Biochemist: The site centres on an arginine in a strand of the target, an HMA domain-containing protein from Sulfodiicoccus acidiphilus. The binder is a nanobody, and both chains are numbered sequentially.

Target: MSEFRAELTVTDVTCDRCARRVEEALKSLEGVREVKVELLPSGRALVSLSLTRELGEDLIREALRNASAGTRHNYTILHYTVVG

Starting nanobody: QVQLVESGGGSVQAGGSLRLSCAASGSIALIPIVAWFRQAPGKGREGVAVIDVRERYADAVKGRFTISQDNAKNTLYLQMNSLKPEDTAMYYCAAAEKFYEFSFGTLGSIMDYWGQGTQVTVSS

Co-folded model of the target and the binder:
Amino acid sequence: MSEFRAELTVTDVTCDRCARRVEEALKSLEGVREVKVELLPSGRALVSLSLTRELGEDLIREALRNASAGTRHNYTILHYTVVG
Amino acid sequence: QVQLVESGGGSVQAGGSLRLSCAASGSIALIPIVAWFRQAPGKGREGVAVIDVRERYADAVKGRFTISQDNAKNTLYLQMNSLKPEDTAMYYCAAAEKFYEFSFGTLGSIMDYWGQGTQVTVSS
Repeated sequence: MSEFRAELTVTDVTCDRCARRVEEALKSLEGVREVKVELLPSGRALVSLSLTRELGEDLIREALRNASAGTRHNYTILHYTVVG
Repeated sequence: QVQLVESGGGSVQAGGSLRLSCAASGSIALIPIVAWFRQAPGKGREGVAVIDVRERYADAVKGRFTISQDNAKNTLYLQMNSLKPEDTAMYYCAAAEKFYEFSFGTLGSIMDYWGQGTQVTVSS
């Protein structure tokens, strides 16, 4: 069984509602098992993903873009790392 | 290209407070690593505080200084409380466009942009 982990730093994720939008958007992607979002004081969030397959950064970026659509926010990836 | 301009330096009595500002040309929210450095007379430039994933501080300032950023104003701040004569230095803001692993000892080597500096003088 393959298992992958990814970590992202995402900017413009500033409140609990933003954190929920990010979590929901990423959980809906095929291959995502678990999403943990930690809000940081700088207006960033640390997002940890447990995955059953590698996900391309482009797929994650589009999901975040869609999650911020219609809001005052633009959830943008500052750094993306696949661990394992 | 990012231009950085510090302000808010000055003279203050020991125990006092100052807030330094660093205005960035462009969106500071998109800059992966932003930091404050200082250089005391006769010493090398040293990292003071940094934001990458989290806020981190040099041991000498932990609990007294707070780094923060206001993304709407494209400004990085350093709130300095309980100032000591040992805090007297030229203070610089700096930014890196790429994320790298670092320690405070290597932080300067990854910075792409530097401000001109603002003087902080703390008298007894």

How does the nanobody meet that arginine?

Structural biologist: Structures and outcomes alike are computed, not measured, with each substitution's effect inferred from a predicted complex. The target's Arg44 forms hydrogen bonds with the backbone of the nanobody's Ile31 and Pro32 in CDR1 and Asp52 in CDR2. The framework also takes part, with Gln69 resting on the target's Ser42 and Asn71 hydrogen-bonding to that serine's backbone.

Biochemist: The first trial is P32V, in CDR1. What happens?

Structural biologist: It is predicted to weaken binding. Proline's backbone bonds to the target's Arg44, whereas the valine variant has no reliable placement on the target. The proline ring may hold the loop in a shape suited to that bond.

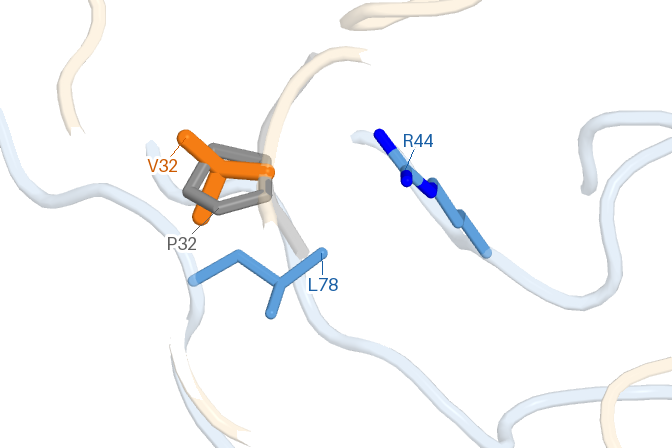
P32V laid onto the earlier design's pose near the target's Arg44 and Leu78, with the old side chain gray, the new one orange and target residues blue. The close-ups each come from a single predicted structure, whose polar contacts are dashed; the discussion ignores those that don't recur across predictions.

Biochemist: What about L30T, in the same loop?

Structural biologist: That variant is expected to be a weaker binder. Leucine lies against the target's Thr76, and with threonine the complex becomes uncertain. A shorter, more polar side chain probably covers that surface less well.

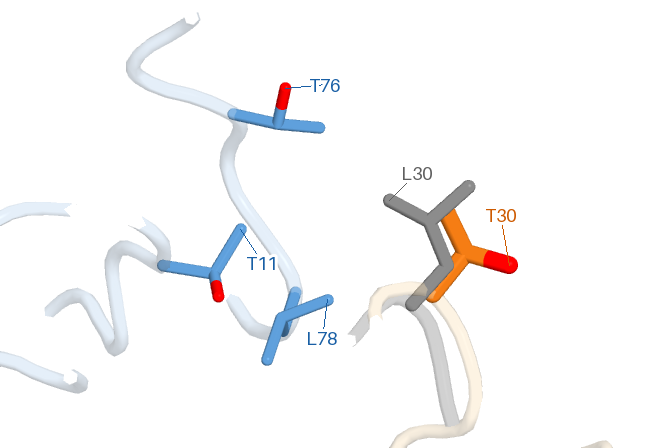
L30T beside the target's Thr11, Thr76 and Leu78.

Biochemist: And V53W, in CDR2?

Structural biologist: It is predicted to impair binding. Valine makes a hydrophobic contact with the target's Leu46, but no dependable arrangement emerges with tryptophan. Its large indole ring may not fit there.

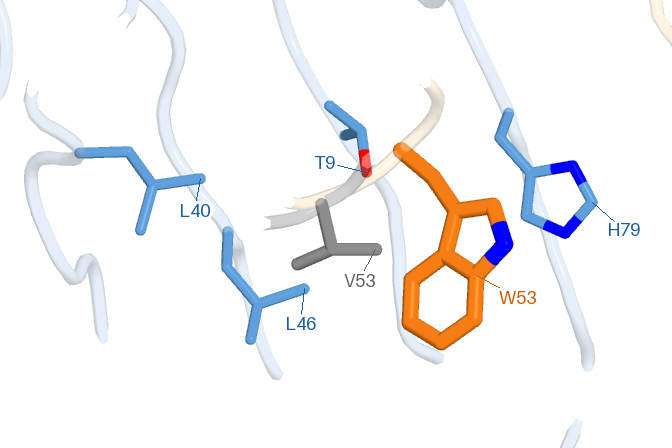
V53W with the target's Thr9, Leu40, Leu46 and His79.

Biochemist: How does V53I compare with the starting design?

Structural biologist: It is predicted to bind more weakly. Isoleucine keeps valine's branching and adds just one carbon, yet the contact with the target's Leu46 gives way to an uncertain pose. That suggests little spare room.

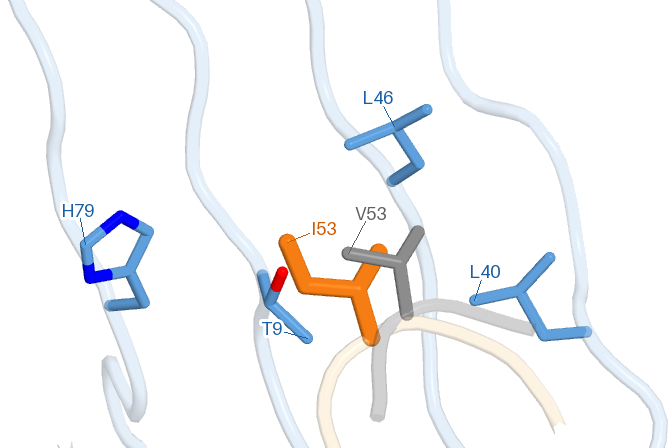
V53I with the target's Thr9, Leu40, Leu46 and His79.

Biochemist: What does Y100R do in CDR3?

Structural biologist: It is predicted to improve binding, and this variant becomes the current lead. Neither tyrosine nor arginine touches the target consistently, so the contacts don't explain the gain. An effect on loop shape or overall charge is only a guess.

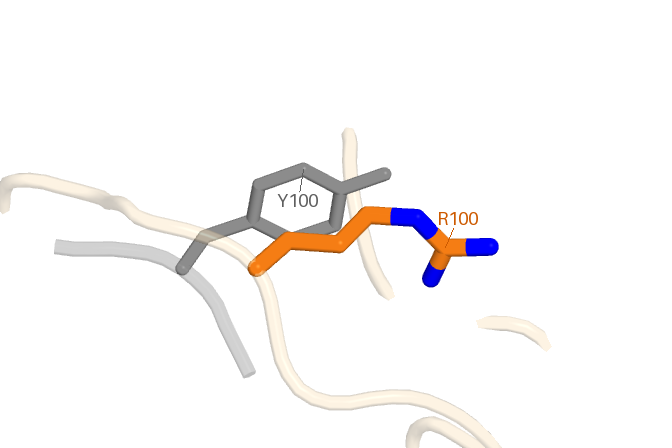
Y100R, with no target residue close enough to be drawn.

Biochemist: With Arg100 in place, what comes of D52N in CDR2?

Structural biologist: The substitution is predicted to be deleterious. Aspartate bonds to the target's Arg44 through its backbone, and the asparagine variant cannot be placed with confidence. Asparagine has the same backbone, so the loss may reflect the missing negative charge near that arginine.

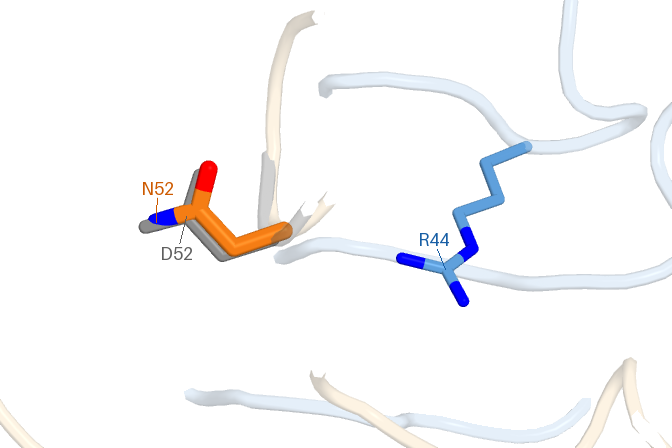
D52N next to the target's Arg44.

Biochemist: And R54K, also in CDR2?

Structural biologist: It is predicted to weaken binding greatly. Arginine forms a salt bridge with the target's Glu38, while lysine leaves the pose unresolved. Positive charge alone seems insufficient, and arginine's reach and broad guanidinium group may both matter.

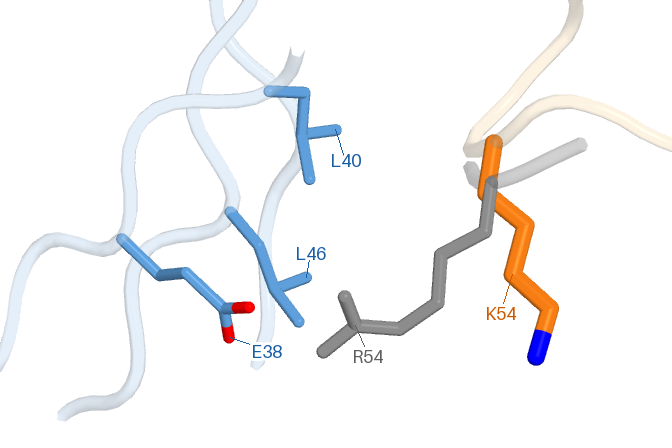
R54K with the target's Glu38, Leu40 and Leu46.

Biochemist: What about A96S, at the base of CDR3?

Structural biologist: That is expected to give a weaker binder. Alanine has no persistent contact with the target, yet the serine variant lacks a trustworthy pose. The contacts offer no reason, though a hydroxyl could disturb the nanobody's own packing.

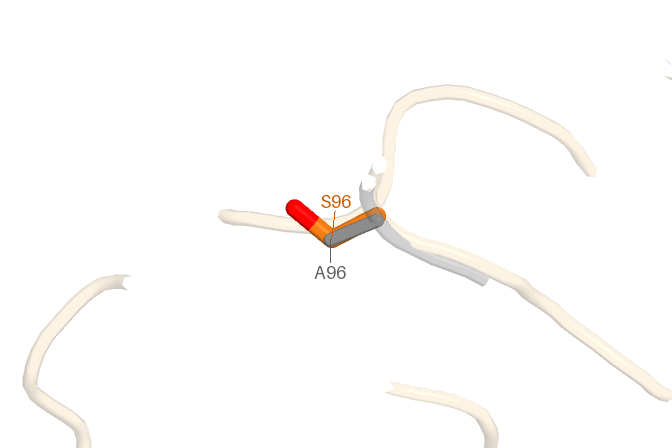
A96S, with no target residue within drawing range.

Biochemist: Back in CDR2, how does V53L fare?

Structural biologist: It is predicted to bind far more weakly than the current lead. Valine sits against the target's Leu46, and leucine yields no convincing complex. It is just as greasy but extends farther, which again points to limited space.

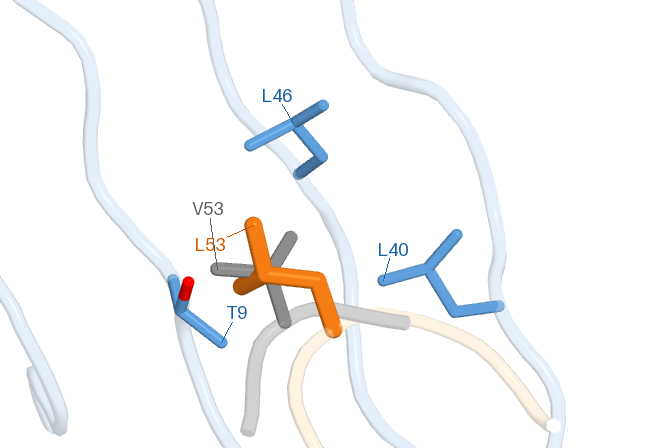
V53L with the target's Thr9, Leu40 and Leu46.

Biochemist: And L30F, in CDR1?

Structural biologist: It is predicted to strengthen binding, so Phe30 joins Arg100 in the current lead. Where leucine meets the target's Thr76, phenylalanine also reaches Thr11 and Asn74. A broad ring seems to cover these small polar residues better, consistent with the predicted loss for the smaller threonine.

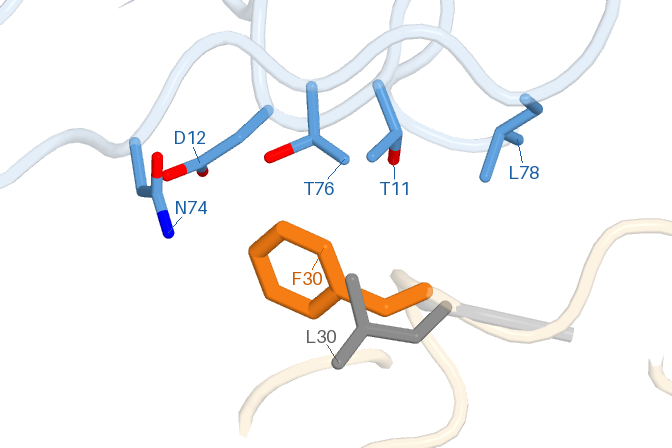
L30F among the target's Thr11, Asp12, Asn74, Thr76 and Leu78.

Biochemist: What happens with R54V?

Structural biologist: It is predicted to be strongly deleterious. Valine cannot make arginine's salt bridge to the target's Glu38, and the variant finds no reliable position. Taken with the lysine result, this suggests a need for arginine itself.

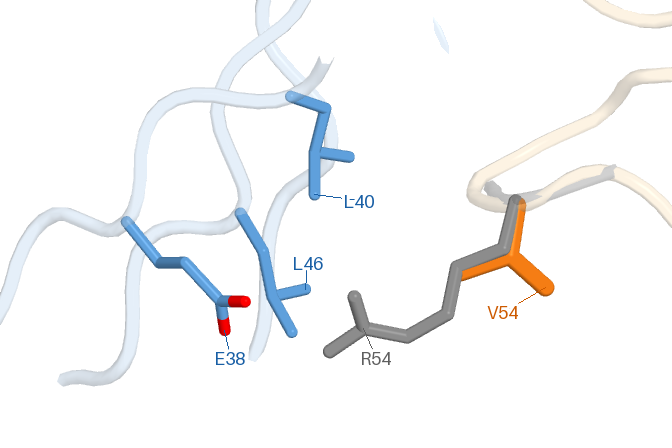
R54V laid onto the earlier design's pose, near the target's Glu38, Leu40 and Leu46.

Biochemist: What about A29Q, in CDR1?

Structural biologist: It is predicted to be neutral, and the current lead keeps alanine. Both residues hydrogen-bond to the target's Thr11 through their backbone, which may be why the side chain makes little difference.

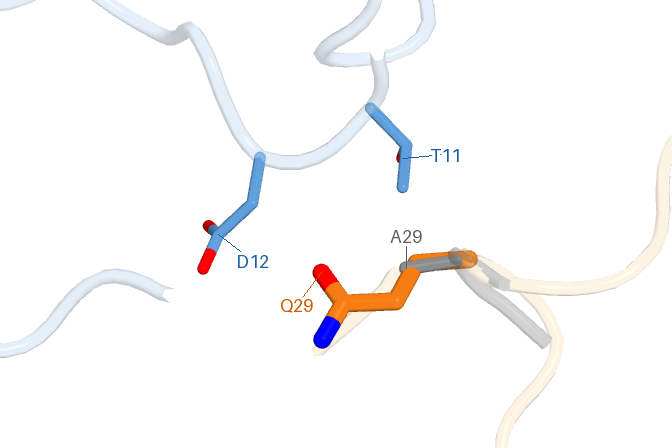
A29Q beside the target's Thr11 and Asp12.

Biochemist: And I31L, further along that loop?

Structural biologist: It is predicted to impair binding. The backbone bond to the target's Arg44 survives, and CDR2 even gains contacts: Ile51 with the target's Arg44, Arg54 with Leu40, and Glu55 with Pro41. These don't account for the decline. Perhaps isoleucine's shape supports the loop better from within.

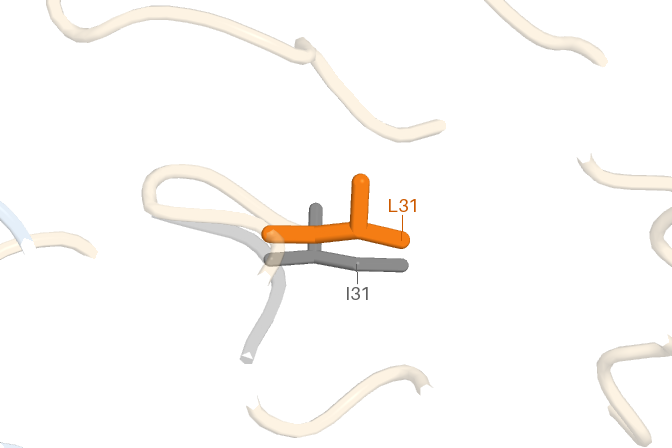
I31L, shown without target residues because none is close enough.

Biochemist: What does F99S do in CDR3?

Structural biologist: It is predicted to improve binding greatly, and the current lead now carries Ser99 along with Phe30 and Arg100. Phenylalanine simply leans on the target's His79, whereas serine both touches it and hydrogen-bonds to it. The histidine also gains backbone hydrogen bonds from the nanobody's Pro32 and Asp52, and a contact with Ile33. Removing the bulky ring plausibly lets all three CDRs close around it.

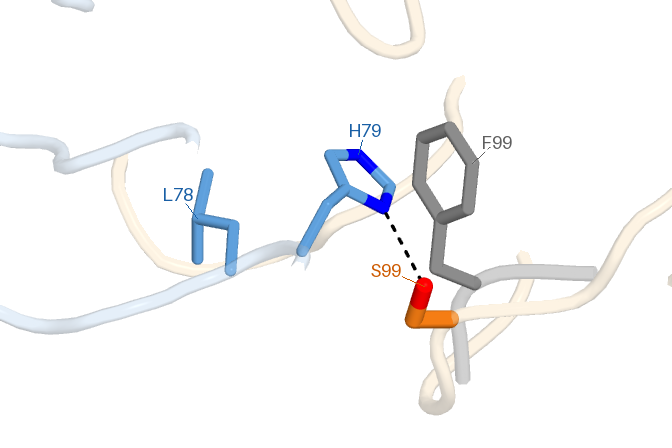
F99S with the target's Leu78 and His79.

Biochemist: How does A29Q behave on this new background?

Structural biologist: Predicted binding is again essentially unchanged, so alanine stays. The backbone bond to the target's Thr11 persists. The nanobody's Phe30 loses a contact it has in the current lead, with the target's Asp12, at no evident cost.

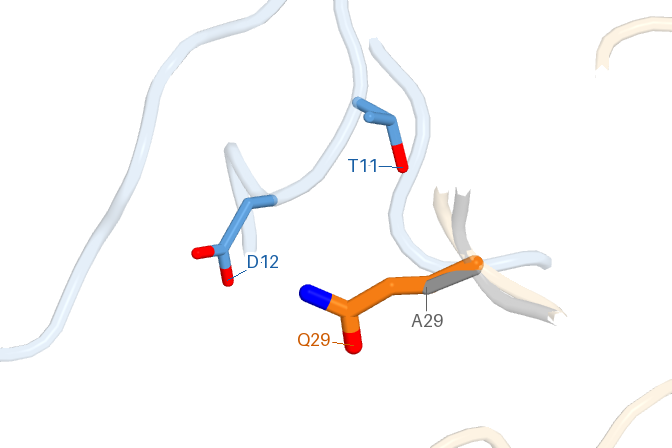
A29Q in the Ser99 design, near the target's Thr11 and Asp12.

Biochemist: And E55T, in CDR2?

Structural biologist: That variant is expected to be a much weaker binder. Glutamate only grazes the target's Pro41, and threonine makes no lasting contact, while the nanobody's Val53 gains one with the target's His79. Such small shifts hardly explain so large a drop. Losing the charge, or introducing a branch near the backbone, might alter the loop.

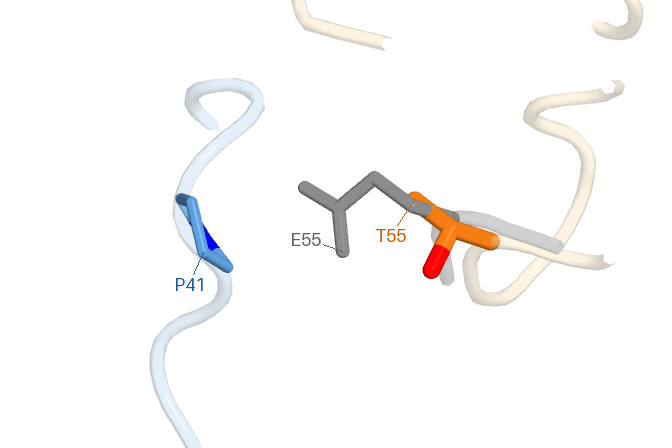
E55T near the target's Pro41.

Biochemist: What about V53F?

Structural biologist: It is predicted to weaken binding sharply. In the current lead, valine lightly brushes the target's Thr9, Leu40, Arg44, Leu46 and His79, while phenylalanine settles against His79 alone. As with the other larger residues here, the likely trouble is crowding in a space that valine just fits.

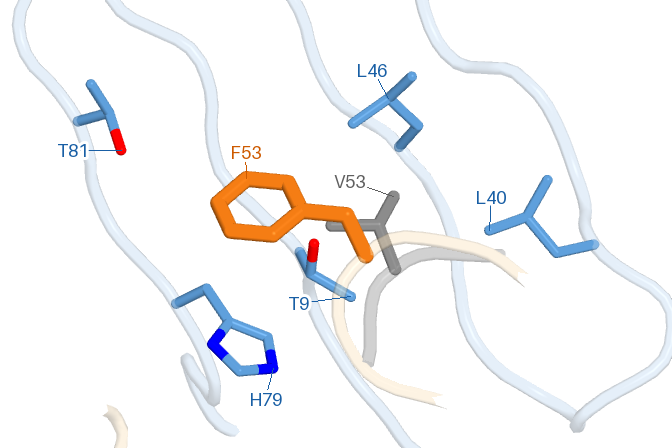
V53F among the target's Thr9, Leu40, Leu46, His79 and Thr81.

Biochemist: And P32G, in CDR1?

Structural biologist: It is predicted to bind far more weakly. Proline now makes backbone hydrogen bonds to the target's Arg44 and His79 and rests on Leu78, but with glycine no credible pose remains. Glycine and valine both lack the ring that restrains the backbone, so rigidity is probably part of proline's contribution.

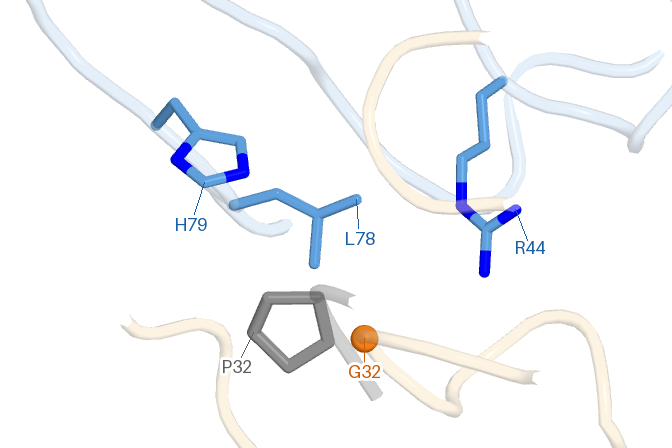
P32G with the target's Arg44, Leu78 and His79.

Biochemist: Which design comes out best overall?

Structural biologist: The one carrying L30F/F99S/Y100R. It is expected to be a much stronger binder than the starting nanobody, although its modelled interface is only moderately confident.

Final nanobody: QVQLVESGGGSVQAGGSLRLSCAASGSIAFIPIVAWFRQAPGKGREGVAVIDVRERYADAVKGRFTISQDNAKNTLYLQMNSLKPEDTAMYYCAAAEKSREFSFGTLGSIMDYWGQGTQVTVSS

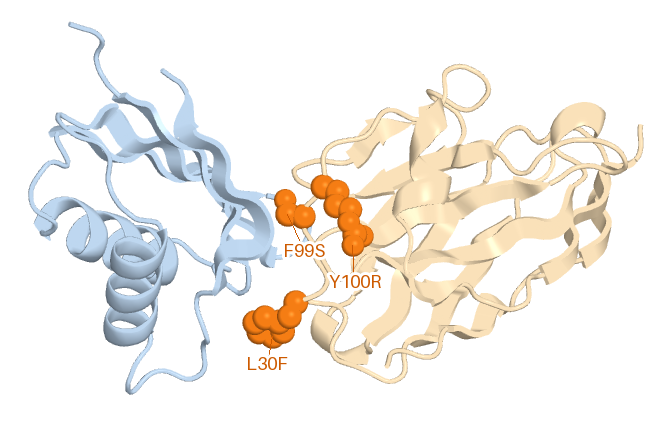
The whole final complex, with the target pale blue, the binder pale orange and the side chains that differ from the start as orange spheres.

Biochemist: So what does this target want from a binder?

Structural biologist: The predictions favor loops that present their backbone to the target's Arg44 and His79, with a rigid Pro32, a branched Ile31 and an acidic Asp52. They favor a small hydrogen-bonding residue, serine, at nanobody position 99 beside His79. Position 30 suits an aromatic ring spread over the target's Thr11, Asp12, Asn74 and Thr76, and position 54 calls for arginine to pair with the target's Glu38.

The nanobody's Gln69 and Asn71 meet the target's Ser42 but go untested, while position 29 bonds through its backbone and accepts alanine or glutamine. Ala96, Arg100 and Glu55 are preferred over the alternatives tried, for reasons the contacts leave open.

The predictions argue against anything larger than valine at 53, a short polar residue at 30, phenylalanine at 99, and replacing the proline at 32. Even conservative swaps, such as leucine at 31, asparagine at 52 or lysine at 54, are predicted to weaken binding.